Engineer: The binder covers a patch of helices, loops and a little strand on an SRPBCC family protein from Actinomycetota.

The target sequence is: MAPKKIRYQSRSVETHVDATRDAVWQRIVAVIRNEVRPAQELSFEPPWRFAYEVDTADSALDFWQSTVLIRDDGPTCHIAWGLVFDPEPSEAAVDESVEILARMQASLDAIAAELA

The starting binder, a nanobody, is: QVQLVESGGGLVQPGGSLRLSCAASGFSIDSDYIKSMGWFRQAPGQGLEAVAAIYRKSGRTYYADSVKGRFTISRDNSKNTLYLQMNSLRAEDTAVYYCAAKLRAGWYGPSDYDYWGQGTLVTVSS

Modelled complex:
């Protein structure tokens, strides 16, 4: 039997940061663990990759996984933060995903401003 | 018009206990409009720290590592009140404690909570 193929919705936000990858890593890990509070950490590869799953029991989403990737550019870096959610989202789930992405972007912007 | 009022703070010796209350008015704490309620604290010269939260629908709880095993968050829907039981108190628990409620799903940082109480001071000192 061939593996099931499920096409989840996928979105991302990103920013350039005038700080080292390690500095950004310390800040983004703290944000994720203290403010997002994942139900499960799927991958944790300091200082560049953190993937996790969020419990959706209190959310309009039925599925939520995210990944942070940080590319080292020497004295600066680039951070991307992805959201993977419901394959066929309800209208409420779509609305909530927009709010989550906006909040993810706001977190990146705040880290960039803090460390610049 | 939502209002949260904390009470139960005060002076206590290390190793002692306090129970904080957060009386809610203008909404039911068991309402579908409320996604989570929680406690934050701010020590002198420090930023806000999330202490504990309870997720309305699932009933899951969250505790900061510094308070796990010592603090218990709970709610009494009949009294429309959120509680924080604080045991084995330490000097580093000294802070103003704030009750907060959030109407939106998602994140649990201080900026993600919509309604805040005025705070109650807890001082842990010999």
């Amino acid at each position: 039997m061939a593996p099931k193929k499920i096409r989840y919705q996928s979105r991302s936000v990103e920013t350039h940061v005038d700080a080292t990858r390690d500095a950004v890593w310390q800040r983004i890990v703290a944000v994720i663990r203290n403010e997002v509070r994942p139900a499960q950490e799927l991958s944790f590869e300091p200082p560049w990759r953190f993937a996790y799953e969020v419990d959706t029991a209190d959310s309009a989403l039925d599925f939520w996984q995210s990944t942070v990737l940080i590319r080292d550019d020497g004295p600066t870096c680039h951070i991307a933060w992805g959201l993977v959610f419901d394959p066929e989202p309800s209208e409420a789930a779509v609305d909530e995903s927009v709010e989550i992405l906006a909040r993810m972007q706001a977190s990146l912007d705040a880290i960039a401003a803090e460390l610049a | 018009q939502v209002q949260l009022v904390e009470s139960g703070g005060g002076l206590v010796q290390p190793g002692g206990s306090l129970r904080l209350s957060c009386a809610a008015s203008g909404f039911s704490i068991d309402s579908d409009y409320i996604k989570s309620m929680g406690w934050f604290r701010q020590a002198p010269g420090q930023g806000l720290e999330a202490v504990a939260a309870i997720y309305r629908k699932s009933g899951r709880t969250y505790y900061a590592d510094s308070v796990k095993g010592r603090f218990t968050i709970s709610r009494d829907n009949s009294k429309n009140t959120l509680y924080l039981q604080m045991n084995s108190l330490r000097a580093e628990d000294t802070a103003v404690y704030y009750c907060a409620a959030k109407l939106r799903a998602g994140w649990y940082g201080p900026s993600d909570y919509d309604y805040w109480g005025q705070g109650t001071l807890v001082t842990v000192s010999s």

Analyst: All structures and binding changes here are computed, and none is confirmed by measurement. Numbering runs sequentially along each chain, without an antibody scheme. The binder's CDR2 loop meets target Arg37, Asp55 and Asp58, while CDR3 sets Trp107 against a largely hydrophobic patch around target Val36, Trp81 and Met104.

Engineer: Suppose Y55E is introduced in CDR2. What happens to binding?

Analyst: Predicted binding increases, and this variant becomes the parent sequence for the next step. Binder Tyr55 only grazes target Arg37 and Asp58, whereas Glu55 rests against Asp58. That brings two negative charges together, and binder Tyr108 loses a backbone hydrogen bond to target Arg37, so the contacts do not readily explain the gain.

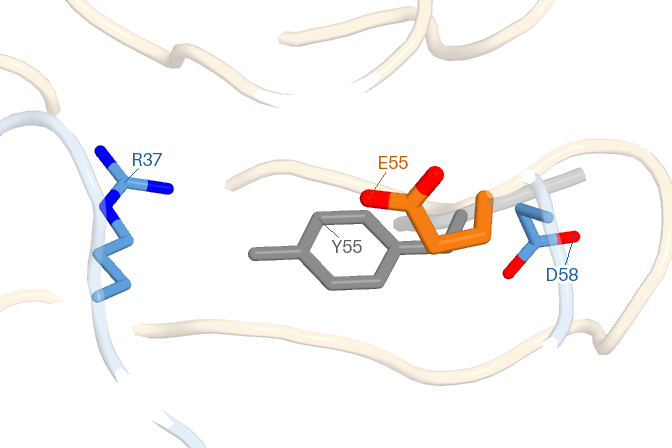
Y55E beside target Arg37 and Asp58, with the old side chain gray, the new one orange and target residues blue. Only one of the repeated predictions is pictured each time, with dashes for its possible hydrogen bonds; the description keeps to bonds found in a majority of the models.

Engineer: Would A53G with G106Y be considered affinity-maturing?

Analyst: No, predicted affinity erodes sharply. In the parent sequence, Ala53 in CDR2 brushes target Arg37, and Gly106 in CDR3 brushes target Glu35, Val36 and Trp64. The variant has no reliable placement. Tyrosine may be too bulky there, but the two replacements cannot be judged separately.

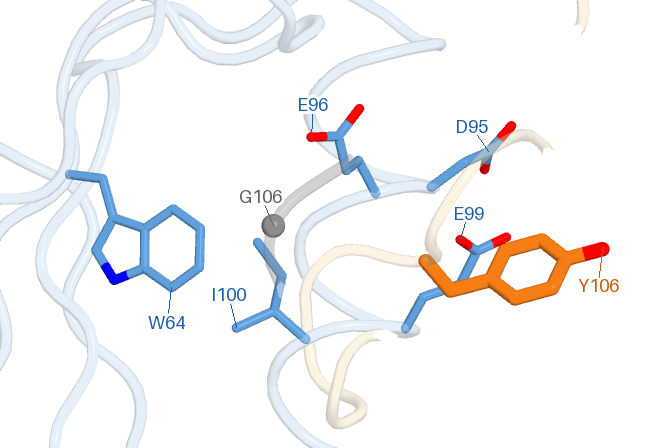
G106Y overlaid on the parent pose, with target Trp64, Glu96 and Ile100.

Engineer: Is W107N favourable or unfavourable?

Analyst: Strongly unfavourable, as modelled. Binder Trp107 lies against target Glu35, Val36, Trp81, Arg103 and Met104. A small, polar asparagine probably cannot cover that surface, and no convincing complex emerges.

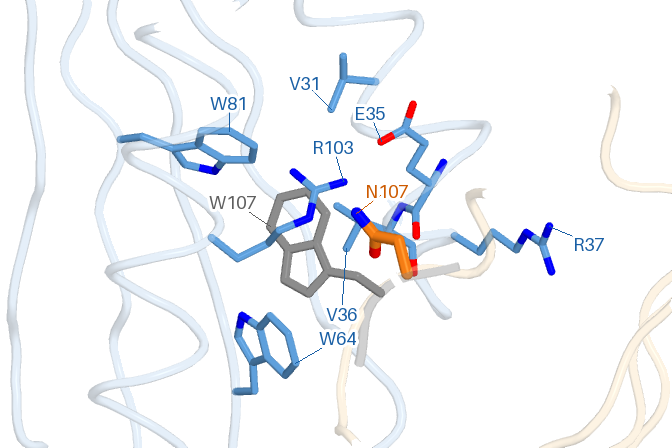
W107N overlaid on the parent pose, with target Val36, Trp81 and Arg103.

Engineer: Rate Y108Q as a modification to CDR3.

Analyst: Very harmful, by prediction. Binder Tyr108 makes a backbone-to-backbone hydrogen bond with target Glu35 and leans on Glu35 and Arg37. Glutamine could offer the same backbone bond, so the ring's packing probably matters, though the variant's position is uncertain.

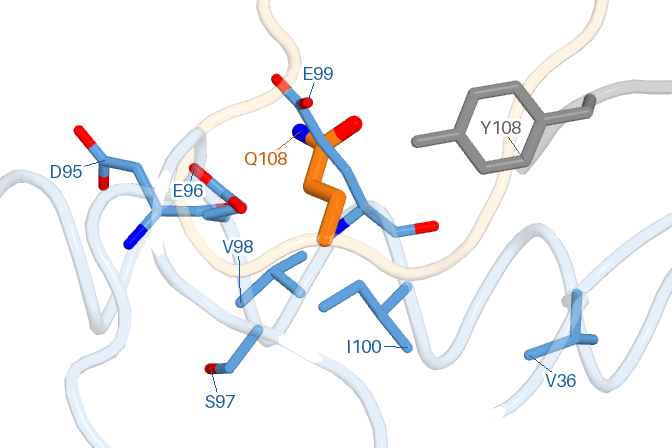
Y108Q overlaid on the parent pose, with target Val36, Glu96 and Ile100.

Engineer: Is S58N with G109T an upgrade or a downgrade?

Analyst: A large predicted downgrade, with no dependable pose. Binder Ser58 hydrogen-bonds to target Asp58 through both backbone and side chain, while binder Gly109 skims target Glu35. Asparagine might spoil the bonding geometry, or threonine might strain CDR3.

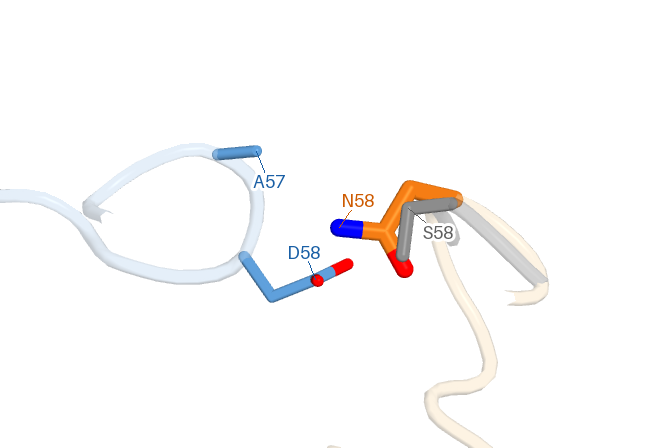
S58N overlaid on the parent pose, with target Ala57 and Asp58.

Engineer: Are K35Y, K57R and D112Y tolerated together?

Analyst: No, much of the predicted affinity is lost. Binder Lys35 in CDR1 and Lys57 in CDR2 lightly touch target Asp58. Binder Asp112 in CDR3 forms a salt bridge with target Arg103, although it also sits near target Glu35, a like charge. Losing that bridge could hurt, but three replacements and an unsettled pose leave the cause open.

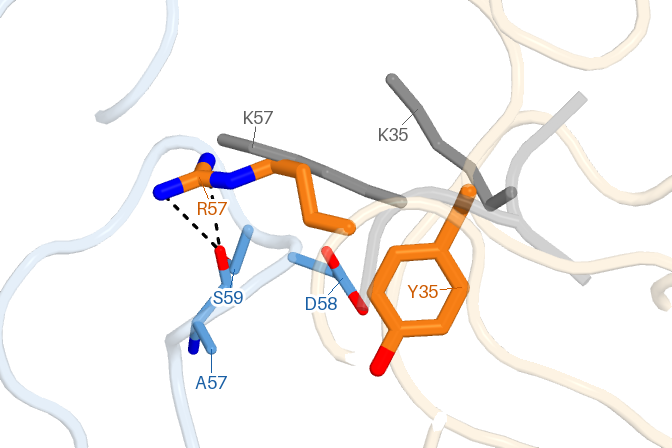
K57R and K35Y beside target Ala57, Asp58 and Ser59.

Engineer: What happens to binding with S111Y?

Analyst: It is expected to decrease. Ser111 in CDR3 just reaches target Arg103, and the larger tyrosine finds no lasting partner. Binder Trp107 gains contact with target Val31, so the contacts leave the decline unexplained.

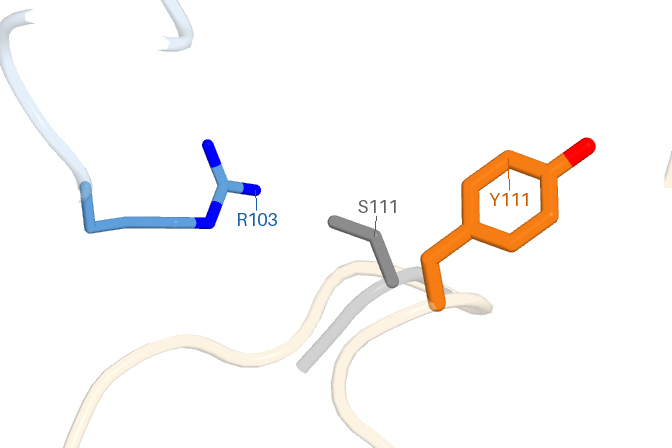
S111Y beside target Arg103.

Engineer: Would Y33E with E55T count as affinity-maturing?

Analyst: Yes, predicted affinity improves, and both enter the parent sequence. Binder Thr55 still rests against target Asp58, but offers a hydrogen bond where glutamate brings a like charge. Binder Tyr63 also gains a backbone hydrogen bond to target Arg37. Position 33 in CDR1 has no stable target contact either way, so threonine is the more plausible contributor, though this step does not isolate it.

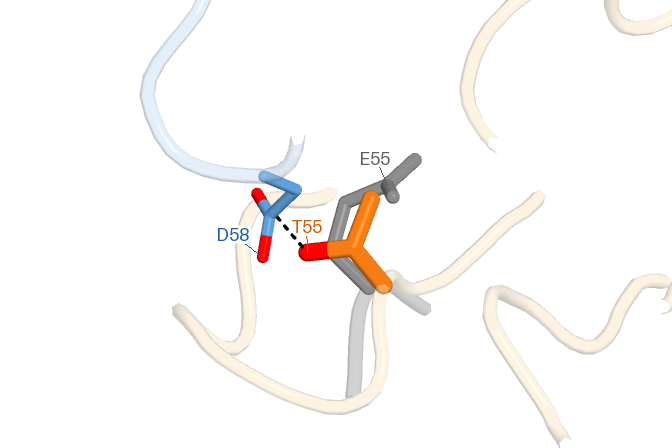
E55T beside target Asp58.

Engineer: State whether A105W with W107V is favourable or unfavourable.

Analyst: Highly unfavourable in the predictions. Binder Ala105 sits against target Ser59, and binder Trp107 covers the hydrophobic patch. The variant cannot be placed with confidence. It may crowd the first site, underfill the second, or both.

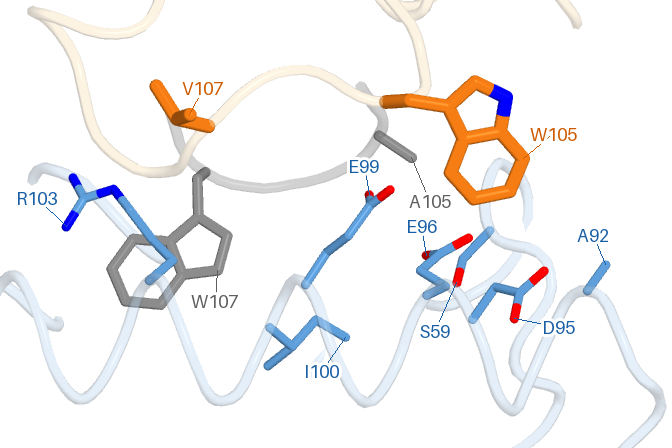
W107V and A105W overlaid on the parent pose, with target Ser59, Glu96 and Arg103.

Engineer: How would you rate Y108W?

Analyst: Harmful, most likely, as computed. Binder Trp108 keeps tyrosine's backbone bond to target Glu35 and its packing against Arg37, and adds packing against target Glu35 and Val36. The contacts do not explain the loss, but they show that touching more of the target need not help.

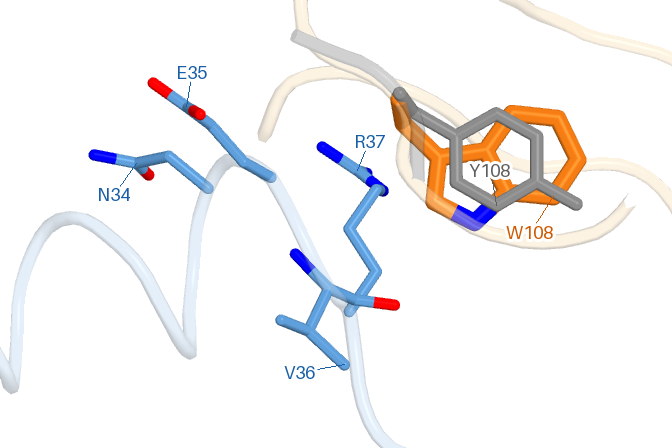
Y108W beside target Glu35, Val36 and Arg37.

Engineer: Is the variant with Y62V, W107S and S111I an upgrade or a downgrade?

Analyst: A steep downgrade in modelled binding. It removes binder Tyr62's ring from target Arg37 and binder Trp107's from the hydrophobic patch, and alters binder Ser111 near target Arg103. No trustworthy pose remains. Lost aromatic packing is a reasonable guess at the cause.

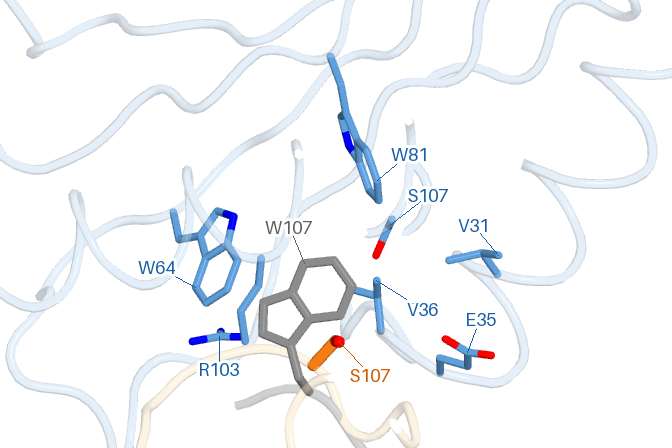
W107S beside target Val36, Trp64, Trp81 and Arg103.

Engineer: Are E33S, A105S and W107F tolerated together?

Analyst: Yes, and predicted affinity even improves, so all three join the parent sequence. Binder Ser105 keeps alanine's contact with target Ser59 and adds hydrogen bonds to target Glu96 and the backbone of Asp58. Binder Phe107 covers the same residues as tryptophan, plus target Glu35, suggesting that a single ring suffices. Binder position 33 still has no steady partner, and the backbone bond to target Arg37 passes from binder Tyr63 to Tyr108. No one replacement can take the credit.

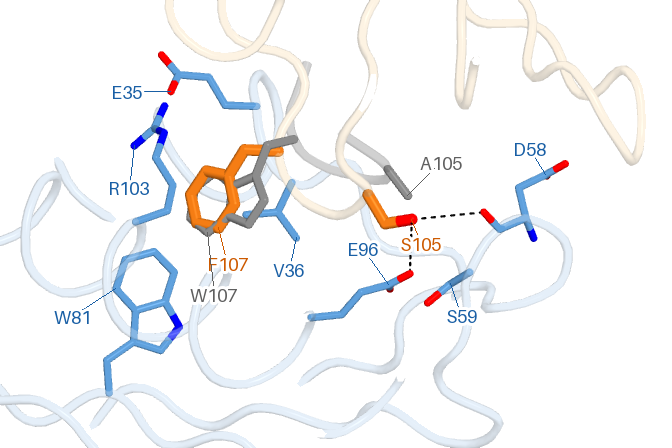
W107F and A105S beside target Val36, Asp58, Ser59, Trp81 and Glu96.

Engineer: Suppose K57R and F107I go in. What happens to binding?

Analyst: Predicted binding falls greatly, and the pose becomes unreliable. Binder Lys57 makes a backbone hydrogen bond to target Asp58, which arginine could in principle keep. Isoleucine is hydrophobic but lacks the flat face that binder Phe107 offers the target's Trp81 patch. That may be the problem, though K57R is not cleared.

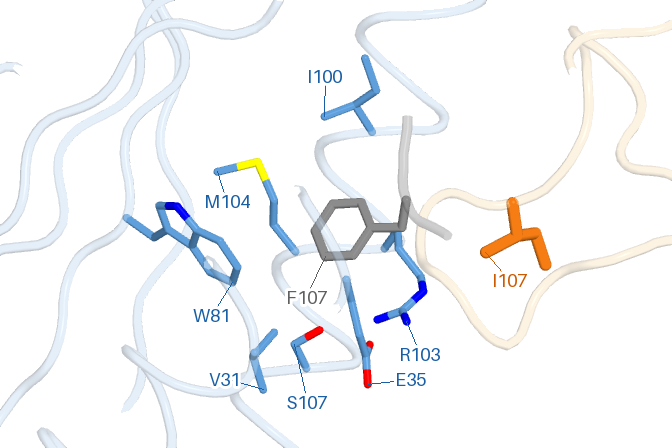
F107I overlaid on the parent pose, with target Trp81, Arg103 and Met104.

Engineer: Would R60I mature affinity?

Analyst: No, predicted affinity stays about flat, and the parent sequence keeps arginine. Both side chains at this CDR2 position lie against target Asp55, while binder Thr55 loses its packing against target Asp58 in the variant. The starting design's salt bridge from Arg60 to target Asp55 is already absent, which may be why the charge seems dispensable.

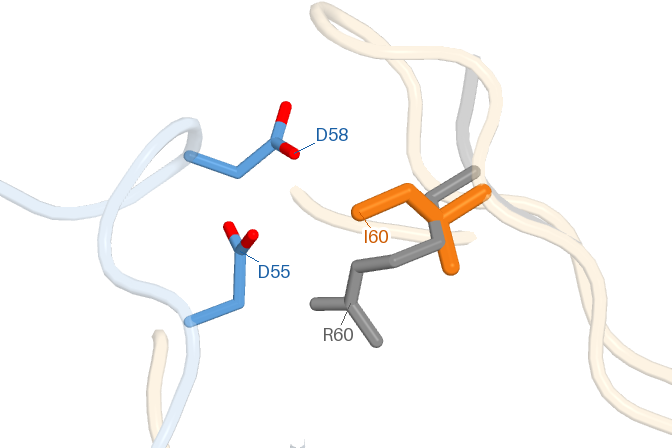
R60I beside target Asp55 and Asp58.

Engineer: Are K57L, S105D and F107G together favourable or unfavourable?

Analyst: Very unfavourable, by prediction, with no credible complex. Glycine strips away binder Phe107's packing, and aspartate puts a negative charge where binder Ser105 bonds to target Asp58 and Glu96. Leucine removes binder Lys57's positive charge beside that acidic loop. Any of these could contribute.

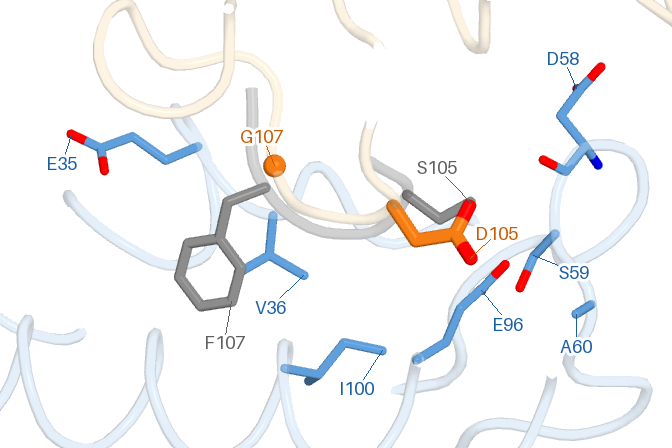
F107G and S105D overlaid on the parent pose, with target Val36, Asp58 and Glu96.

Engineer: Rate F107V on its own.

Analyst: Very harmful to predicted binding. Binder Phe107 spans target Glu35, Val36, Trp81, Arg103 and Met104, whereas the valine variant finds no assured position. This single replacement suggests that hydrophobicity is insufficient without a ring's size and shape.

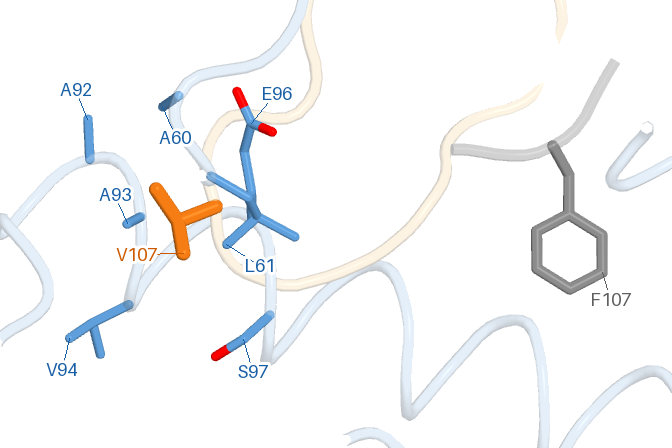
F107V overlaid on the parent pose, with target Leu61, Val94 and Glu96.

Engineer: Which design ranks highest overall?

Analyst: The one carrying Y33S, Y55T, A105S and W107F. It is predicted to bind far better than the start, with a confidently modelled interface.

Its sequence is: QVQLVESGGGLVQPGGSLRLSCAASGFSIDSDSIKSMGWFRQAPGQGLEAVAAITRKSGRTYYADSVKGRFTISRDNSKNTLYLQMNSLRAEDTAVYYCAAKLRSGFYGPSDYDYWGQGTLVTVSS

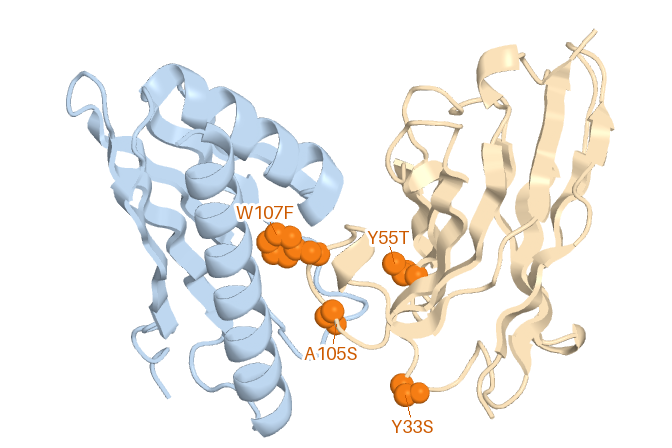
The whole final complex, with the target pale blue, the binder pale orange and side chains that differ from the start as orange spheres.

Engineer: What does this target want from a binder?

Analyst: The predictions favour an aromatic ring, phenylalanine or tryptophan, at binder position 107 against target Val36, Trp81 and Met104, with tyrosine at 108 beside target Glu35 and Arg37. Around target Asp58 and Glu96, they favour designs with small hydroxyl side chains: binder Thr55, Ser58 and Ser105. The best design also keeps binder Tyr62 on target Arg37 and binder Asp112 paired with target Arg103, though neither is varied alone. Binder position 60 accepts arginine or isoleucine.

They weigh against non-aromatic residues at binder position 107, glutamine or tryptophan at 108, and tyrosine at 111. Bulk at 105 or 106 and acidic side chains facing target Asp58 also look worth avoiding, although that evidence comes only from combined replacements.